The target was a BLUF domain-containing protein from Methylibium.

Target sequence: MTTLSQFLYLSQVRGDKPFETIAEVVAEARRLNAEQSITGVLVFDGAQVCQYVEGEPGAIDALIERLVVDQRHEKLQVLHHGPLPGERRFAGWRLGYLMLDDGGDLTRFDALGGEDAIASFLEQLPWVDLEP

Starting nanobody, numbered sequentially along the chain rather than by an antibody scheme: QVQLVESGGGLVQAGGSLRLSCAASGITLSNGPSAWYRQDPGKQRALVARISLRGRTKYDDSVKGRFTISRDNAKNTVHLQMNSLKPEDTAVYYCNAFSFKEGKEYWGQGTQVTVSS

All structures and outcomes below were a model's predictions about the interface, and none came from a laboratory measurement.

The first variant was Leu53→Phe, in the binder's CDR2, where the leucine lay against target Asp129. Scoring placed it below the parent, the starting design, in predicted binding. The model could not settle on a bound position, so there were no new contacts to read. A rigid aromatic ring may have been too bulky beside that target loop.

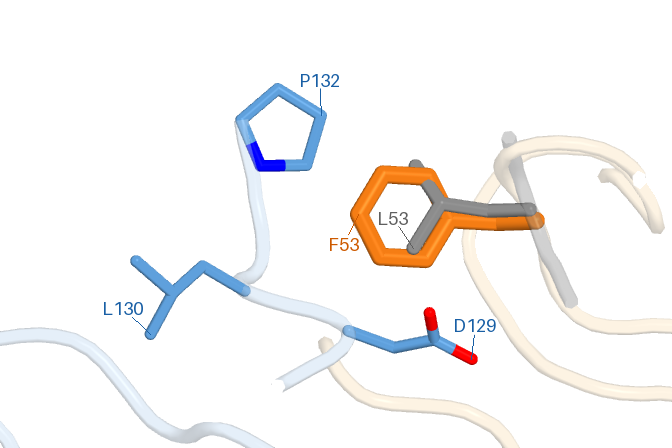
Leu53→Phe beside target Asp129, Leu130 and Pro132, with the old side chain in gray, the new one in orange and target residues in blue. Here and below, any dashes link polar atoms that lie close in one sampled model; the text goes by what most predictions agree on, which may be fewer bonds.

Pro33→Gln/Ser52→Arg/Leu53→Val/Phe98→Tyr altered all three CDRs. Pro33 had rested on target Tyr97, Ser52 had grazed Asp129, Leu53 had leaned on the same aspartate, and Phe98 had covered Phe19, Leu95 and Tyr97. Compared with the parent, the set produced far looser predicted binding. No reliable complex emerged. Adding polar groups at two nonpolar contacts was a plausible cost, though no single swap could be blamed.

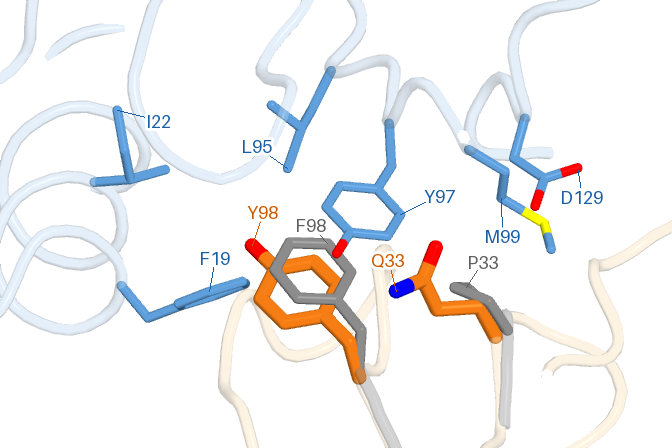
Phe98→Tyr and Pro33→Gln, overlaid on the parent's pose, near target Phe19, Leu95, Tyr97 and Met99.

Leu53→Asn/Phe100→Tyr/Gly103→Leu combined the Asp129 contact with two CDR3 positions. The ring of Phe100 had lain between the target's Leu95–Tyr97 strand and Asp129–Glu131 loop, with its backbone hydrogen-bonded to Arg30. Gly103 had only brushed Phe19, Ile22, Ala23 and Leu95. The swaps seemed to diminish predicted affinity sharply. The binder's placement became uncertain, leaving open whether added polarity or added bulk was responsible.

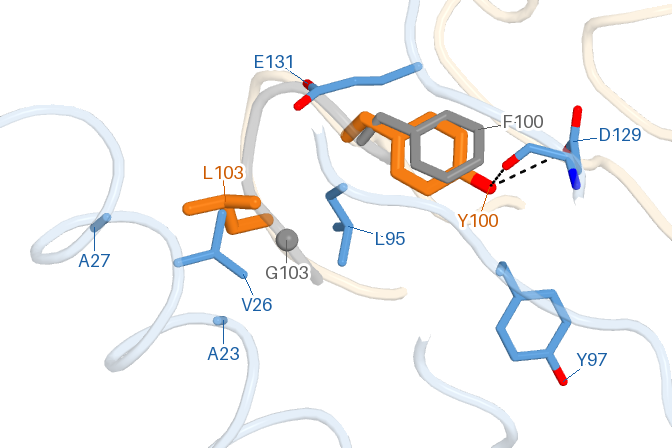
Phe100→Tyr and Gly103→Leu among target Ala23, Val26, Leu95, Tyr97 and Glu131.

Ile51→Asp/Phe100→Glu changed a CDR2 residue with no lasting target contact, together with the ring between strand and loop. The pair scored far below the parent in modelled binding and gave no dependable pose. A carboxylate at binder position 100 would have faced target Asp129 and Glu131, which likely repelled it. The aspartate at 51 may also have disturbed the nanobody's own core.

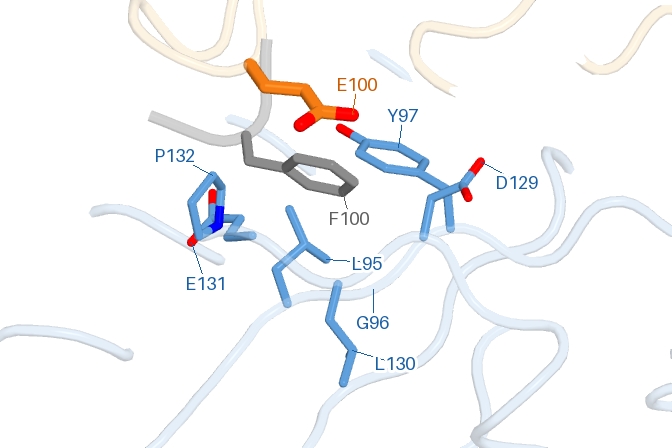
Phe100→Glu beside target Leu95, Tyr97, Asp129 and Glu131.

Ser34→Gln/Phe100→Leu replaced the same ring and a CDR1 serine that had no steady contact. Against the parent, it produced tighter predicted binding and became the new parent. Gln34 stayed clear of the target. The binder's Leu100 kept the backbone bond to Arg30 and touched Leu95, Gly96, Asp129 and Glu131, but no longer Tyr97 or Leu130. The site evidently accepted a smaller hydrophobic residue, although the contacts did not explain the gain.

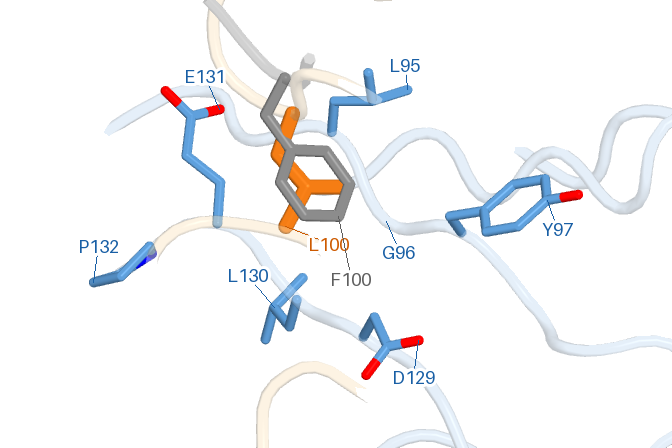
Phe100→Leu between target Leu95–Tyr97 and Asp129–Pro132.

Arg54→Gly/Lys58→Tyr/Phe98→Lys/Leu100→Phe came next. In the parent, Arg54 had hydrogen-bonded to the backbone of target Pro126 and Val128, while Lys58 had bonded to the backbone of target Leu100 and touched Asp101. Phe98 had met Phe19, Phe44, Leu95 and Tyr97, and the binder's Leu100 had sat between strand and loop. Modelled affinity appeared to fall steeply, with no trustworthy placement. A lysine charge on the hydrophobic patch around target Phe19 was a likely culprit, but it was not isolated.

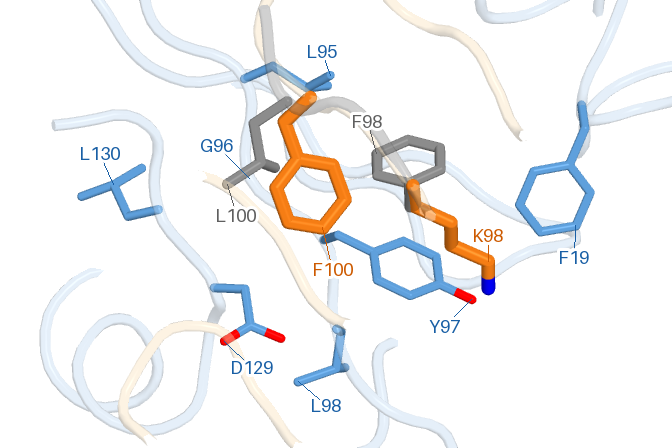
Leu100→Phe and Phe98→Lys, overlaid on the parent's pose, near target Phe19, Leu95, Tyr97 and Asp129.

Leu100→Phe/Glu102→Leu/Gly103→Val stayed within CDR3. Besides the leucine's contacts with strand and loop, Glu102 had skimmed target Ala23 and Val26, and Gly103 had shared a backbone hydrogen bond with Ala23. The prediction ranked this variant above the parent, and it was carried forward. Phe100 regained Tyr97 and Leu130, Leu102 hardly reached Ala23, and Val103 settled against Ile22, Ala23, Val26 and Leu95. Filling that nonpolar surface between helix and strand, along with restoring the ring, probably outweighed the loss of Phe98's contact with Leu95 and Lys104's with Ala23.

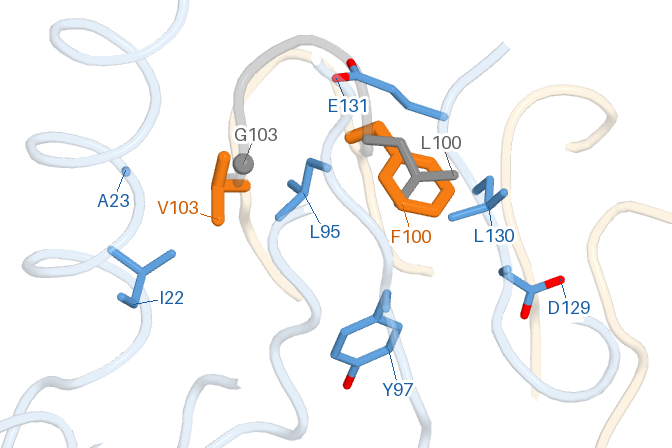
Leu100→Phe and Gly103→Val against target Ile22, Ala23, Leu95, Tyr97 and Leu130.

Glu105→Asp shortened a CDR3 side chain that had rested against target Phe19. It produced much looser predicted binding than the parent, and the model found no firm position for the binder. Since the charge was unchanged, length probably mattered: glutamate's extra methylene could meet the ring while holding the carboxylate farther away. An effect on the shape of CDR3 was also possible.

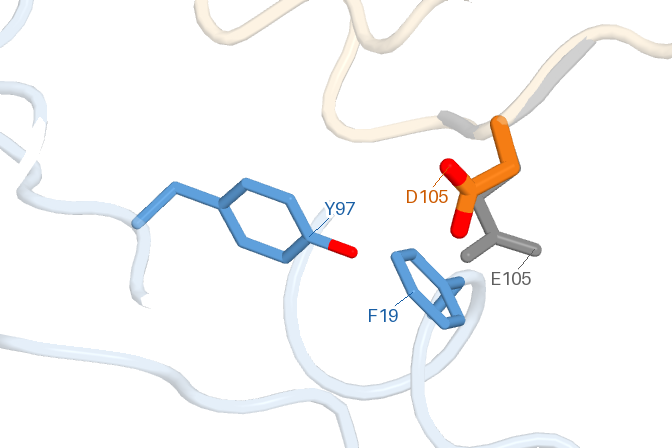
Glu105→Asp, overlaid on the parent's pose, beside target Phe19 and Tyr97.

Gln34→Ser/Ser52→His/Arg54→Gly/Leu102→Glu involved four residues that were only marginally in contact: Gln34 with target Met99, Ser52 and Arg54 with Asp129, and Leu102 with Ala23. The set seemed to enhance predicted affinity and took over as parent. His52 lay against target Asp129 and hydrogen-bonded to both it and Asp102, while Ser34, Gly54 and Glu102 touched little or nothing. The binder's Tyr37 gained a bond to Asp101 and Lys58 reached Asp102, though Pro33 left Tyr97. A histidine bridging two carboxylates was the likeliest source of the gain, but it was never tested alone.

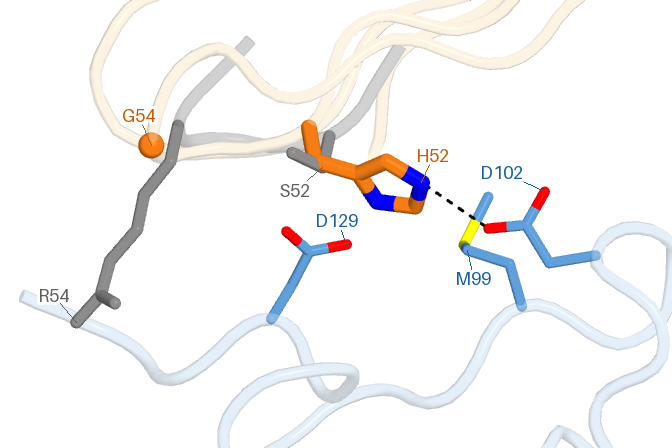
Ser52→His and Arg54→Gly near target Met99, Asp102 and Asp129.

Asn96→Tyr changed a residue at the base of CDR3 that had made no consistent target contact. Scoring put it above the parent in predicted binding, so it was kept. Tyr96 hydrogen-bonded to target Tyr97 and lay against Met99, while the bond from binder Tyr37 to Asp101 disappeared. The longer side chain apparently spanned a gap that asparagine could not, offering a ring to the methionine and a polar tip to the tyrosine.

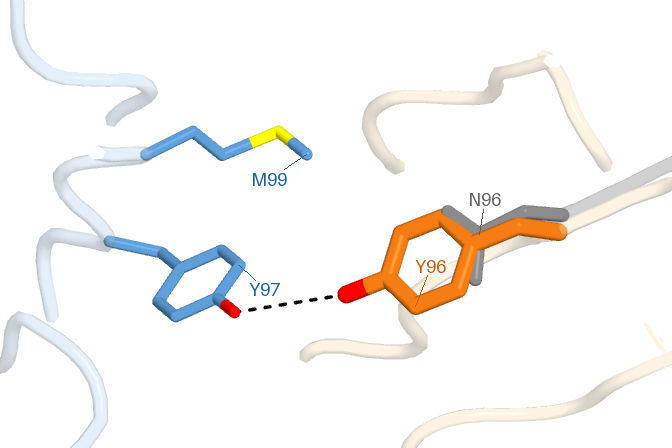
Asn96→Tyr beside target Tyr97 and Met99.

Arg56→Met/Tyr96→Phe altered that tyrosine and a CDR2 arginine. Arg56 had formed a salt bridge with target Asp102, rested on Trp127 and hydrogen-bonded to its backbone. Relative to the parent, the pair produced looser modelled binding. Met56 held no steady contact, and Phe96 kept Met99 but had no hydroxyl to bond with Tyr97. Binder Tyr37 picked up Met99, while Leu53 came off Asp129. Both swaps removed polar links, so either could have accounted for the decline.

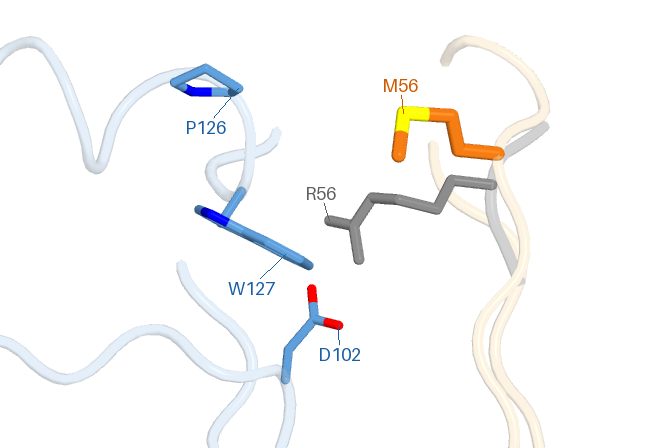
Arg56→Met near target Asp102, Pro126 and Trp127.

Phe100→Tyr/Glu102→Asp added a hydroxyl to the ring between strand and loop, and shortened a binder glutamate that just reached target Ala23. Predicted affinity seemed to drop greatly. Tyr100 kept the Arg30 bond and added one to the backbone of Asp129, but lost Gly96 and Tyr97, and Leu53 again left Asp129. The binder's Asp102 remained peripheral, which made the tyrosine the stronger suspect.

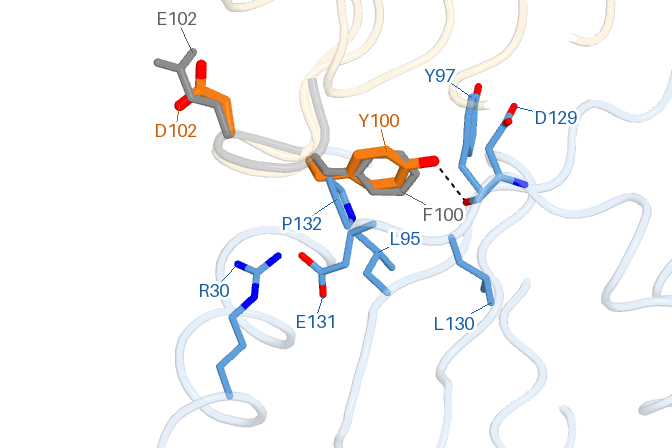
Phe100→Tyr and Glu102→Asp with target Arg30, Leu95, Tyr97 and Asp129–Pro132.

Pro33→Ala/His52→Gln/Leu53→Arg/Arg56→Ser reworked the cluster around target Asp129. In this parent, Pro33 and His52 both touched Met99 and Asp129, His52 bonded to Asp102 and Asp129, and Arg56 held Asp102 and Trp127. Leu53 lay on Asp129 and Pro132, with a backbone bond to the aspartate. The variant scored far below the parent in computed binding. Gln52 and Arg53 found the backbones of Trp127 and Leu130, respectively, but Ala33 only grazed Asp129, Ser56 disengaged and binder Asn31 lost Pro132. The new bonds probably could not replace the links from His52 and Arg56 to the target's carboxylates.

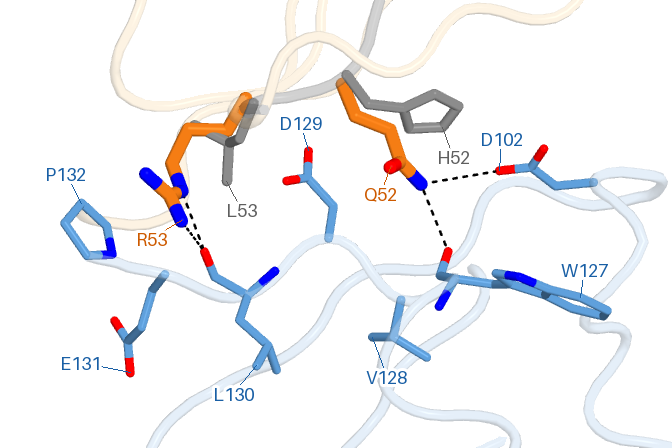
Leu53→Arg and His52→Gln along target Asp102 and Trp127–Pro132.

Pro33→Gly removed the CDR1 ring that sat against target Met99 and Asp129. Compared with the parent, it produced far looser predicted binding. Gly33 scarcely met Asp129, and Arg56 lost its bond to the Trp127 backbone, although binder Leu47 gained a contact with Asp101. Proline likely both filled space and stiffened the loop, and glycine could do neither.

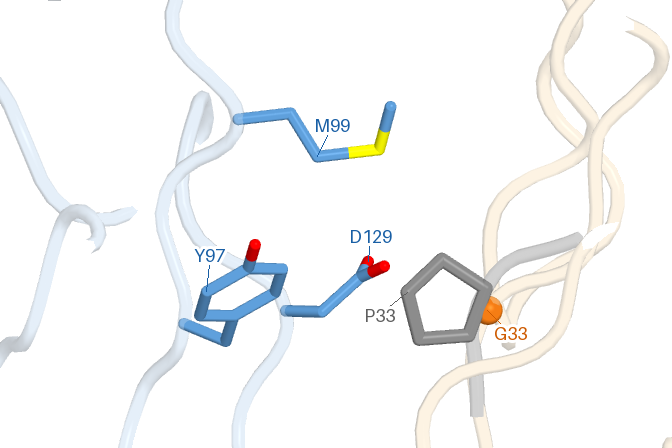
Pro33→Gly near target Tyr97, Met99 and Asp129.

Leu53→Pro/Arg56→Lys/Phe100→Trp/Glu102→Leu changed the binder's contacts with Asp129 and Pro132, with Asp102 and Trp127, with the strand and loop, and, faintly, with Ala23. These swaps appeared to weaken modelled affinity severely, and no convincing complex formed. Proline lacks the backbone NH that Leu53 may have offered Asp129, lysine has fewer hydrogen-bond donors than arginine, and tryptophan may have overfilled its site. Their effects could not be separated.

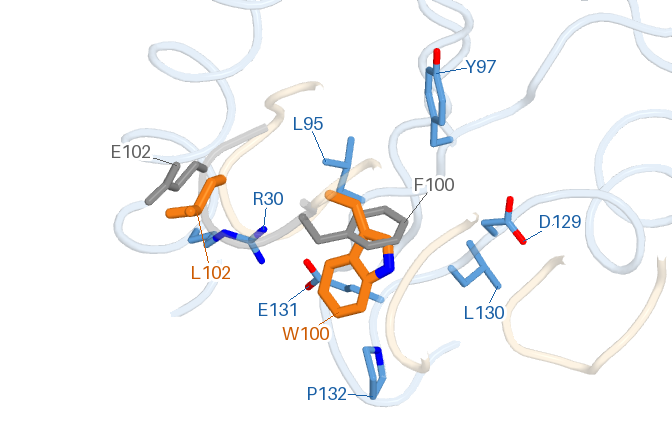
Phe100→Trp and Glu102→Leu with target Arg30, Leu95, Tyr97 and Asp129–Pro132.

Pro33→Ala/Arg56→Tyr/Phe98→Asn/Glu102→Arg again spanned the CDRs. Pro33 had touched target Met99 and Asp129, Arg56 had held Asp102 and Trp127, Phe98 had lain on Phe19 and Tyr97, and Glu102 had brushed Ala23. Scoring left it far beneath the parent in predicted binding, with the pose unresolved. Giving up a salt bridge and two nonpolar contacts at once was probably too much.

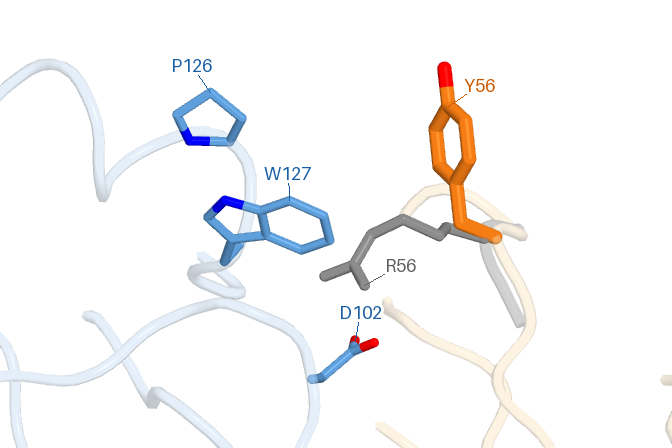
Arg56→Tyr, overlaid on the parent's pose, near target Asp102, Pro126 and Trp127.

Leu53→Ile/Arg56→Ala/Val103→Lys replaced the leucine on target Asp129 and Pro132, the arginine on Asp102 and Trp127, and the valine on Ile22, Ala23, Val26 and Leu95. The result was much looser computed binding than the parent's. Ile53 preserved the leucine's contacts, but Ala56 made none. Lys103 formed a salt bridge with Glu131, yet left Ile22 and brought its charge close to Arg30. Phe100 lost its backbone bond to that arginine, and Asn31 lost Pro132. Charge repulsion and the missing Arg56 were both plausible causes.

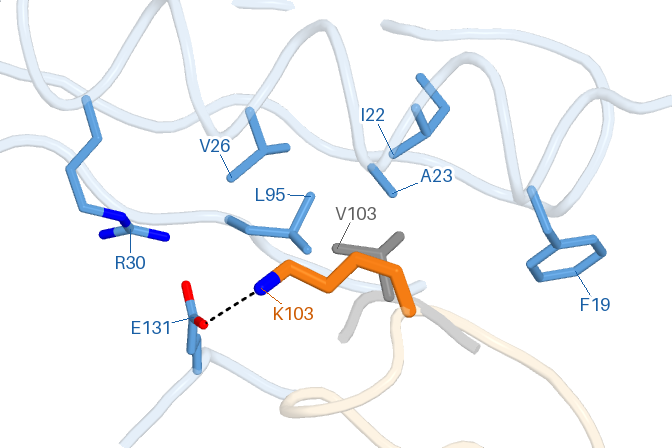
Val103→Lys among target Ile22, Val26, Arg30, Leu95 and Glu131.

Phe100→Tyr, on its own, changed the ring that contacted target Leu95–Tyr97 and Asp129–Glu131. It seemed to diminish predicted affinity greatly. As before, the tyrosine bonded to the Asp129 backbone and lost Gly96 and Tyr97, and Leu53 came off Asp129. New contacts, including Tyr100 with Pro132 and a salt bridge from Lys58 to target Asp102, did not compensate. The added hydroxyl alone was thus enough, perhaps because it drew the ring toward the loop and unsettled CDR2. Leucine had also missed Tyr97 in a variant that improved, so that lost contact was unlikely to be the whole reason.

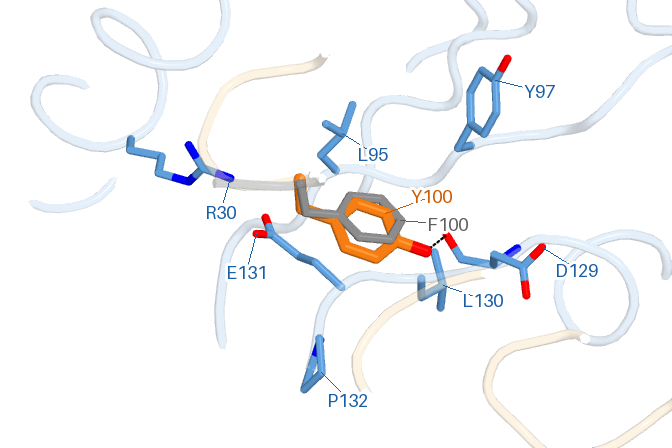
Phe100→Tyr with target Arg30, Leu95, Tyr97 and Asp129–Pro132.

The best design overall was the parent established by Asn96→Tyr. It differed from the start by Ser52→His/Arg54→Gly/Asn96→Tyr/Gly103→Val, ranked far above it in predicted binding, and had a confidently modelled interface.

Final sequence: QVQLVESGGGLVQAGGSLRLSCAASGITLSNGPSAWYRQDPGKQRALVARIHLGGRTKYDDSVKGRFTISRDNAKNTVHLQMNSLKPEDTAVYYCYAFSFKEVKEYWGQGTQVTVSS

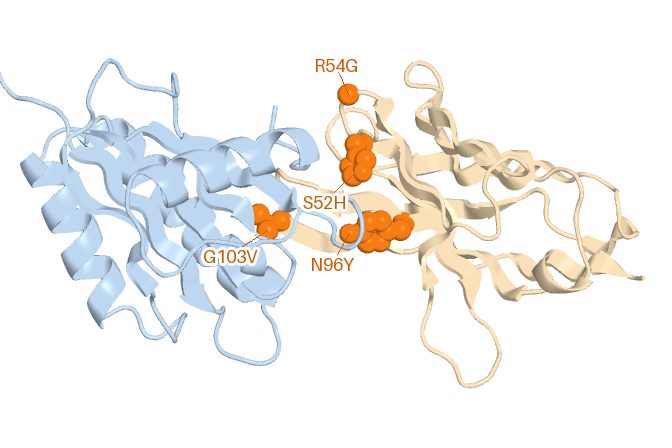
The final complex, with the target in pale blue, the binder in pale orange and side chains that differed from the start as orange spheres.

The predictions favored a binder with a largely hydrophobic CDR3 and a CDR2 rich in hydrogen-bond donors. In CDR3, position 100 suited phenylalanine or leucine, set between the target's Leu95 strand and Asp129 loop with its backbone bonded to Arg30. Val103 covered Ile22, Ala23, Val26 and Leu95, while Phe98 and the full length of Glu105 met Phe19. Tyr96 added a ring against Met99 and a hydrogen bond to Tyr97.

The target's acidic loops were best matched by His52 at Asp102 and Asp129, Arg56 at Asp102 and Trp127, and Arg50, which formed salt bridges with Asp101 and Asp102 but was never varied. Pro33 and Leu53 supplied compact nonpolar contacts around Asp129.

The clearest swaps to avoid, each predicted to weaken binding by itself, were tyrosine at binder position 100, glycine at 33, aspartate at 105 and phenylalanine at 53. Replacing Arg56 or Phe98, or putting a charge at 100 or 103, also fared poorly, though only in combinations. New hydrogen bonds and salt bridges brought no predicted gain in variants that also gave up these established contacts.